Client: The target is a PUA domain-containing protein from a Candidatus Bathyarchaeota archaeon, possibly just one domain of it.

Target sequence: MERIYRARRTMRRKEARELLKEASNLFGEIETGLVEEAKLDDEIWIYLIDGSPMMARKGGNLIPLLTSPAIDRLPSIYIDMGAVPHICKGADVMIPGIVDVETDFGAGSLIAVRDIRHRKALSIGRALLSSGEIKKGGRGRAVENIHYVGDKIWKTLHS

Starting binder: QEIDLSGLDFELTEGMKMYLIQLTESFIENGAKVSQKSAILLFKLAEKFESKELFKLAVKLVKKAKEEGQEFDDGKIEKARYEAFEFEPQ

Co-folded model of the target and the binder:
Amino acid sequence: MERIYRARRTMRRKEARELLKEASNLFGEIETGLVEEAKLDDEIWIYLIDGSPMMARKGGNLIPLLTSPAIDRLPSIYIDMGAVPHICKGADVMIPGIVDVETDFGAGSLIAVRDIRHRKALSIGRALLSSGEIKKGGRGRAVENIHYVGDKIWKTLHS
Amino acid sequence: QEIDLSGLDFELTEGMKMYLIQLTESFIENGAKVSQKSAILLFKLAEKFESKELFKLAVKLVKKAKEEGQEFDDGKIEKARYEAFEFEPQ
């Protein structure tokens, strides 16, 4: 599998340590190793550990990749099957599209967005509302869609 | 543990194709069941998305399901498979 990165380099020790600490706070401890930083474009960075892509930074958000086992440590929301096509185009998750909330979380938390029928993760997002606020129901945006199956990050990892 | 694609709106987007590919791969690896209706639909979607990868995965999923004891109407399955890629079934 070829990777098309514009700038790939070993991170300096201090930078790598700060990145791994940030990642640990957001989605749990990441296996340590040689940390590389790779620029996908002006807005997206990919981070590799021992040659394997593990994380991305997009729009200031550090996230695990959908291919990473770290997504299993994130709180999950389960969306209606009717919402799946919209999420796969990059739409945010709206309150009415959420069928179930697995665990409690606060606003700002990273969220694994999963379909209700097969429980398959299709997006990593950031909670705009807490789980409590979502459970109250209503309308509006609940989760900002950051990384989804078929997006630019995904295509680079699977091209 | 069964693929159920009923009621899903199948927009022809890259994201939907990749979702279906990932889902199918996951169920092959975990030995999930597939209904005859869903298997037939996967072949039709492989054609609509023009995806040889999804087609090959659908073939593999049905083969593995049969090996694990699932029963299908082979005539209906082969018809769907043929219609999806009648000139290039592999």

Consultant: Every structure and outcome here is a computer prediction, and none is a measurement.

Client: The first trial is p.Met16Gln. In the binder's first helix, Met16 packs against the target's Val84, Pro85 and Cys88. What happens?

Consultant: The mutation is predicted to weaken binding greatly, and no reliable bound arrangement emerges. A polar amide probably suits that nonpolar patch poorly.

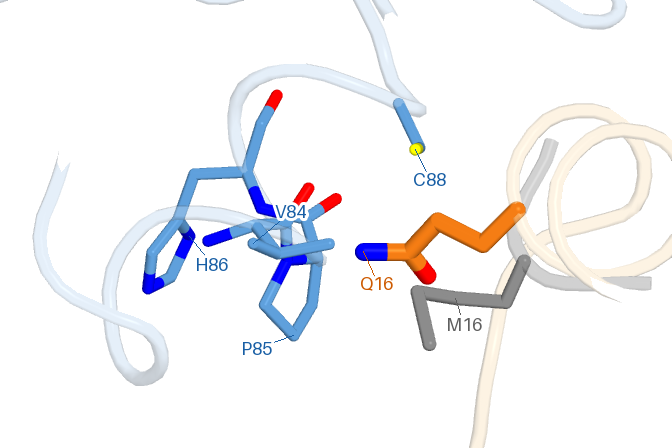
Close-up of p.Met16Gln overlaid on the earlier pose, with the old side chain gray, the new one orange, and target Val84, Pro85, His86 and Cys88 blue. Here and below, any dashes link polar atoms that lie close in one sampled model; the text goes by what most predictions agree on, which may be fewer bonds.

Client: What about p.Tyr19Met? Tyr19, on the same helix, touches target Val84 and hydrogen-bonds to Asp115.

Consultant: It ranks far below the starting design, with its placement uncertain. Methionine lacks both the ring and the hydroxyl, and either loss could matter.

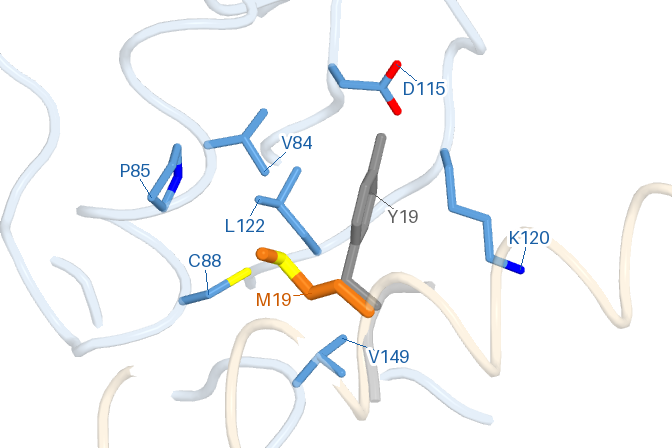
p.Tyr19Met overlaid on the earlier pose, near target Val84, Asp115 and Lys120.

Client: And p.Met16Arg, replacing the methionine that rests on target Val84, Pro85 and Cys88?

Consultant: This also scores far below the start and has no dependable pose. Arginine and glutamine both offer length, so the patch seems to need nonpolar character as well.

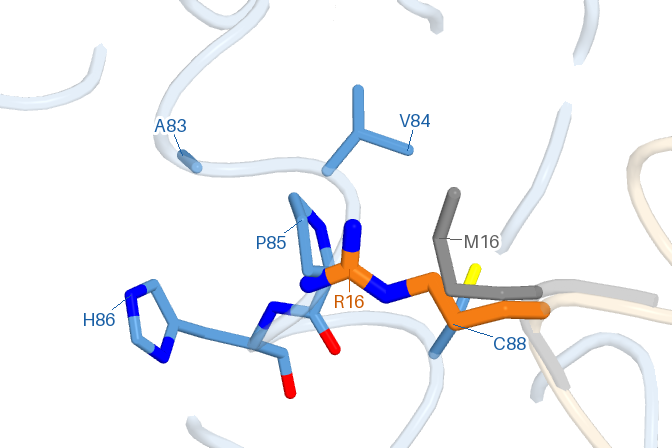
p.Met16Arg overlaid on the earlier pose, beside target Val84, Pro85 and Cys88.

Client: How does p.Glu2Leu fare? Glu2, in the binder's opening loop, only grazes target His118.

Consultant: Predicted binding is essentially unchanged. Leucine is just as peripheral, which probably explains why removing the charge matters little. The start remains the running best.

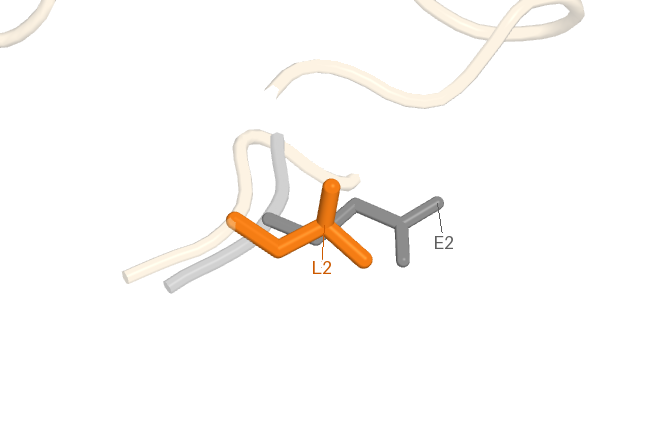
Close-up of p.Glu2Leu, with no target residue near enough to draw.

Client: Next is p.Met18Trp. In the first helix, Met18 lies against target Gly150 and Trp154.

Consultant: It is predicted to boost binding greatly and becomes the running best, so later trials carry it. Trp18 keeps those contacts and reaches target His158, although binder Glu14 loses touch with target Lys155. The broad indole ring likely covers more of this partly aromatic surface.

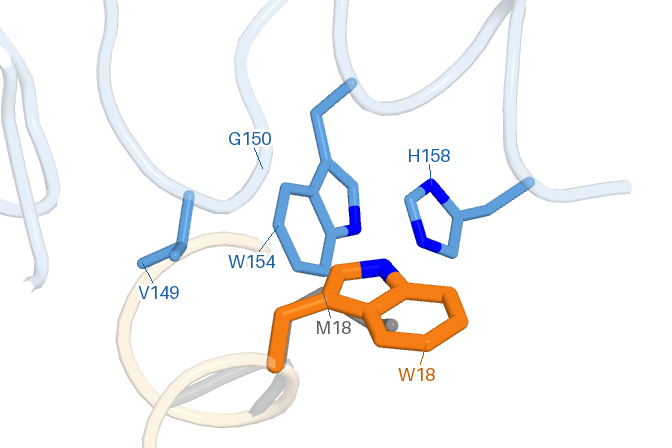
p.Met18Trp with target Val149, Gly150, Trp154 and His158.

Client: What does p.Tyr19Ile do? Tyr19 now touches target Lys120 as well as Val84 and Asp115, still hydrogen-bonding to the aspartate.

Consultant: It ranks far below the running best, and the binder cannot be placed with confidence. As with methionine, a nonpolar side chain alone seems unable to replace a ring with a hydrogen-bonding tip.

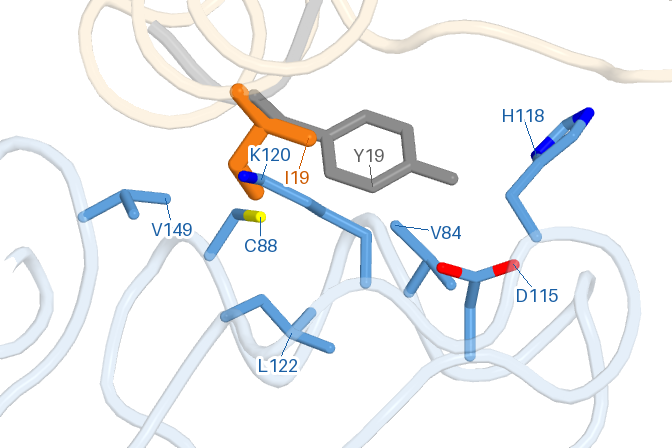
p.Tyr19Ile overlaid on the earlier pose, near target Val84, Asp115 and Lys120.

Client: Consider p.Gln22Lys. Gln22, further along the helix, packs against target Trp154.

Consultant: That is predicted to diminish binding. Lysine still meets Trp154, but binder Trp18 loses target Gly150. A positive charge may be unwelcome near target Lys120.

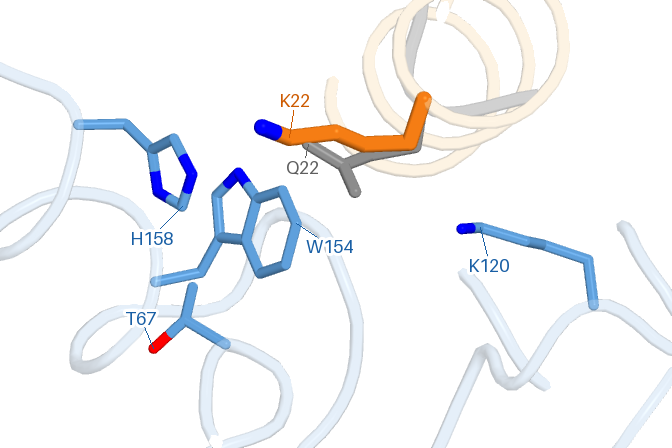
p.Gln22Lys with target Thr67, Lys120, Trp154 and His158.

Client: How about p.Thr13Gln? Thr13, in the loop just before the helix, leans on target Lys89.

Consultant: It scores below the running best. Glutamine keeps that contact and hydrogen-bonds to the backbone of target Pro85, while binder Glu14 regains target Lys155. These gains leave the drop unexplained.

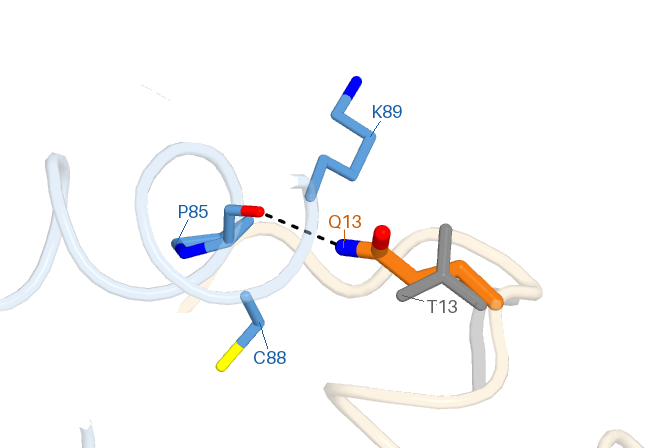
p.Thr13Gln with target Pro85, Cys88 and Lys89.

Client: Then p.Leu5Ala, in the opening loop, where Leu5 only brushes target Arg117 and His118?

Consultant: Binding is predicted to weaken. Alanine makes no lasting target contact, binder Asp4 and Ser6 lose their backbone hydrogen bonds to target Arg117, and binder Glu11 leaves target Pro85. Leucine may hold the loop in shape so that its neighbors can engage.

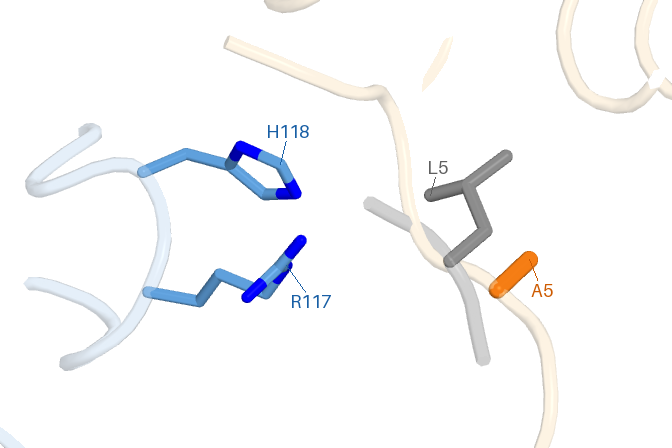
p.Leu5Ala with target Arg117 and His118.

Client: What follows from p.Trp18Glu? Binder Trp18 spans target Gly150, Trp154 and His158.

Consultant: The variant ranks lower. Glutamate touches Gly150 and Trp154, even hydrogen-bonding to the latter, and binder Glu14 recovers target Lys155. The His158 contact disappears, however, and the new bond apparently cannot make up for the lost ring surface.

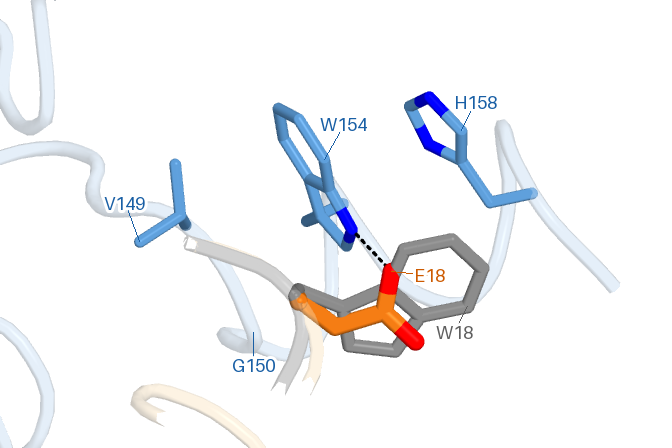
p.Trp18Glu with target Val149, Gly150, Trp154 and His158.

Client: And p.Phe27Trp? Phe27, later in the first helix, rests on target His118.

Consultant: This is predicted to diminish binding. Tryptophan keeps His118 and binder Leu23 gains target Lys120, but binder Trp18 slips off target Gly150. The larger ring may nudge the helix out of its preferred seating.

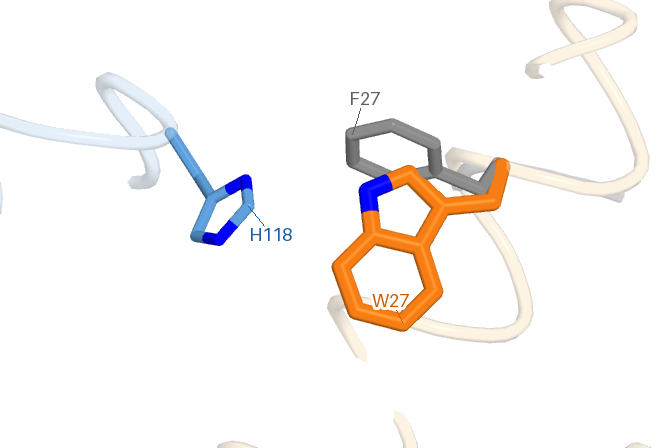
p.Phe27Trp beside target His118.

Client: What about p.Leu23Tyr? Leu23 sits a helical turn earlier and also packs against target His118.

Consultant: It scores far below the running best, without a trustworthy bound pose. Tyrosine may be too long and rigid for the space that leucine fills.

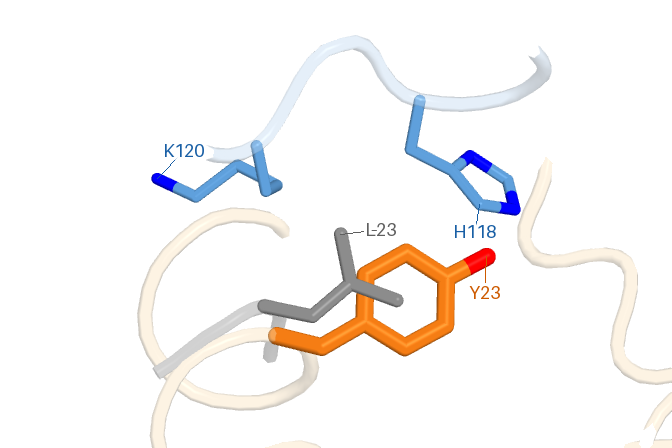
p.Leu23Tyr with target His118 and Lys120.

Client: Take p.Asp4Val. In the opening loop, Asp4 packs against target Arg117 and forms a salt bridge with it, while its backbone hydrogen-bonds to Arg117 and His118.

Consultant: Valine is predicted to weaken binding. The packing and backbone bonds survive, but the salt bridge goes, which is the likeliest cause. Elsewhere, binder Tyr19 loses target Lys120, binder Glu14 gains target Lys155, and binder Gln22 bonds to the backbone of target Ala121.

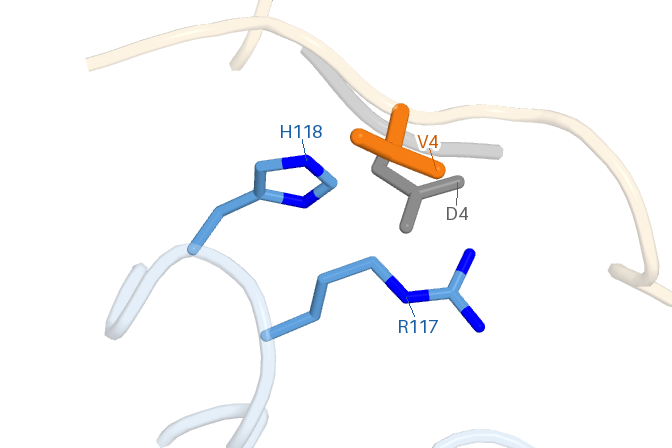
p.Asp4Val with target Arg117 and His118.

Client: How does p.Glu11Ile compare? This loop glutamate touches target Pro85 and makes a salt bridge with Lys89.

Consultant: It ranks below the running best. Isoleucine retains Pro85 but cannot pair with the lysine, suggesting that negative charge is useful here too.

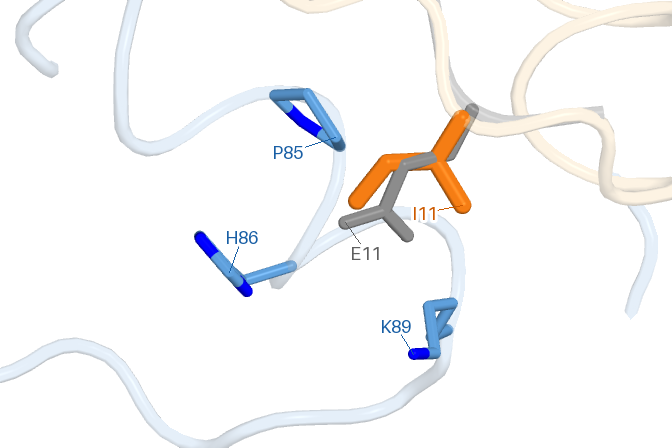
p.Glu11Ile with target Pro85, His86 and Lys89.

Client: What is the prediction for p.Trp18Ile, replacing the ring that covers target Gly150, Trp154 and His158?

Consultant: It scores far below the running best. Isoleucine touches Val149 and Trp154 but loses Gly150 and His158. Being hydrophobic is apparently not enough, and a short, branched side chain probably fits this broad surface poorly.

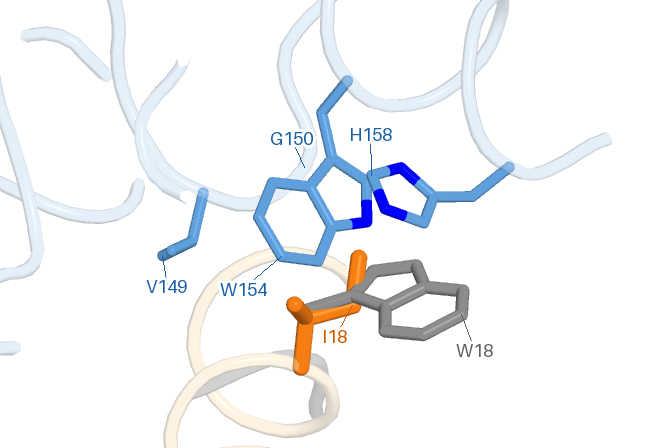
p.Trp18Ile with target Val149, Gly150, Trp154 and His158.

Client: And p.Trp18Phe, with a smaller aromatic taking over from the tryptophan on those same target residues?

Consultant: Phenylalanine is predicted to diminish binding. It meets target Trp154 and Lys155, giving up Gly150 and His158. Of the side chains tried here, only tryptophan reaches His158, so its extent likely matters beyond simply being aromatic.

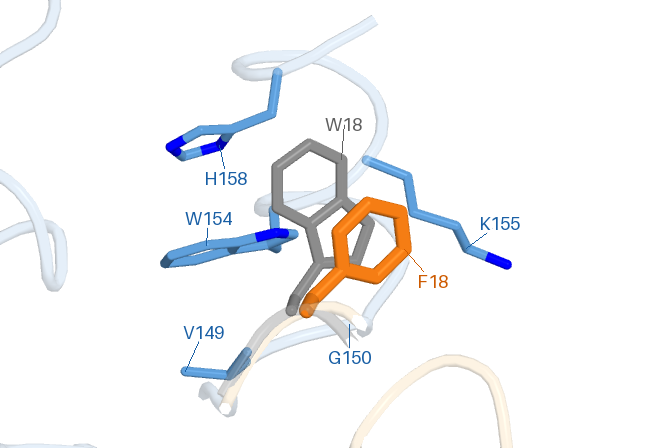
p.Trp18Phe with target Gly150, Trp154, Lys155 and His158.

Client: Next is p.Leu8Met. In the opening loop, Leu8 packs against target Met81 and Pro85.

Consultant: This is predicted to strengthen binding, and it joins Trp18 in the new running best. Met8 keeps target Met81 and trades Pro85 for Val84. Its flexible, unbranched chain may settle more easily into this nonpolar patch.

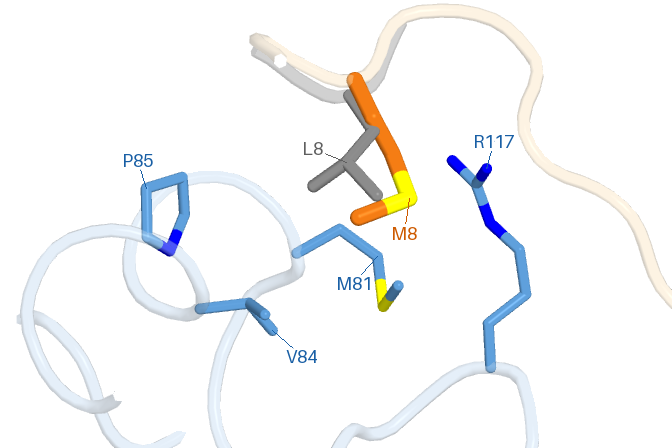
p.Leu8Met with target Met81, Val84, Pro85 and Arg117.

Client: What about p.Gln22Glu, changing the glutamine that lies against target Trp154?

Consultant: It ranks about level with the running best and is not kept. Glutamate holds the Trp154 contact, while binder Glu11 loses target Pro85. This position seems to tolerate a negative charge better than lysine's positive one, without benefiting from it.

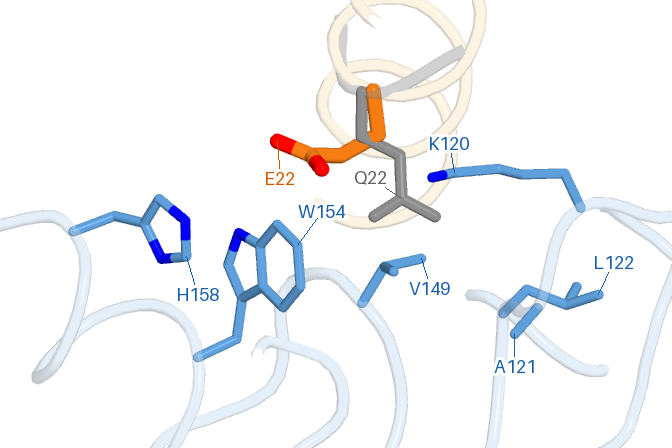
p.Gln22Glu with target Lys120, Trp154 and His158 among its surroundings.

Client: Which design comes out best overall?

Consultant: The one carrying p.Leu8Met+p.Met18Trp. It ranks far above the start and has a confidently predicted interface.

Final sequence: QEIDLSGMDFELTEGMKWYLIQLTESFIENGAKVSQKSAILLFKLAEKFESKELFKLAVKLVKKAKEEGQEFDDGKIEKARYEAFEFEPQ

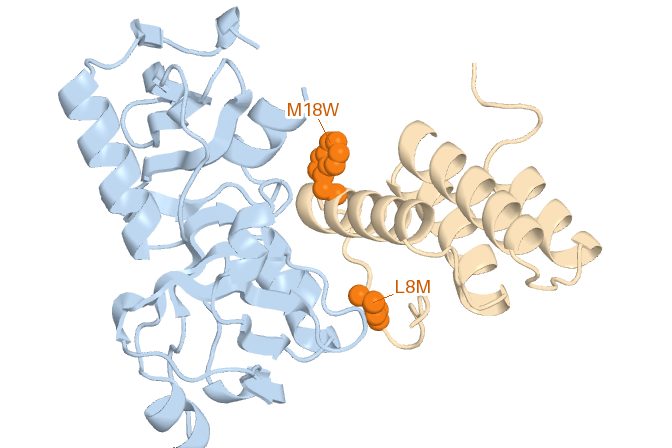
The whole final complex, with the target pale blue, the binder pale orange, and side chains that differ from the start as orange spheres.

Client: So what does this target want from a binder?

Consultant: The predictions favor a helix with well-fitted nonpolar and aromatic side chains. Binder position 18 prefers tryptophan, spanning target Gly150, Trp154 and His158. Binder Met8 and Met16 cover the target's nonpolar stretch from Met81 to Cys88. Binder Tyr19 packs against target Val84 and Lys120 and, in the final model, hydrogen-bonds to Asp115 and His118. Binder Leu23 and Phe27 rest on target His118.

In the loop, they favor acidic side chains facing the target's positive charges, with binder Asp4 at Arg117 and binder Glu11 at Lys89. They also favor keeping Thr13, and Leu5, which may support the loop's backbone hydrogen bonds.

On the binder, the changes to avoid are polar or charged replacements at 16, loss of the tyrosine at 19, smaller side chains at 18, bulkier rings at 23 or 27, lysine at 22, and nonpolar replacements for Asp4 or Glu11.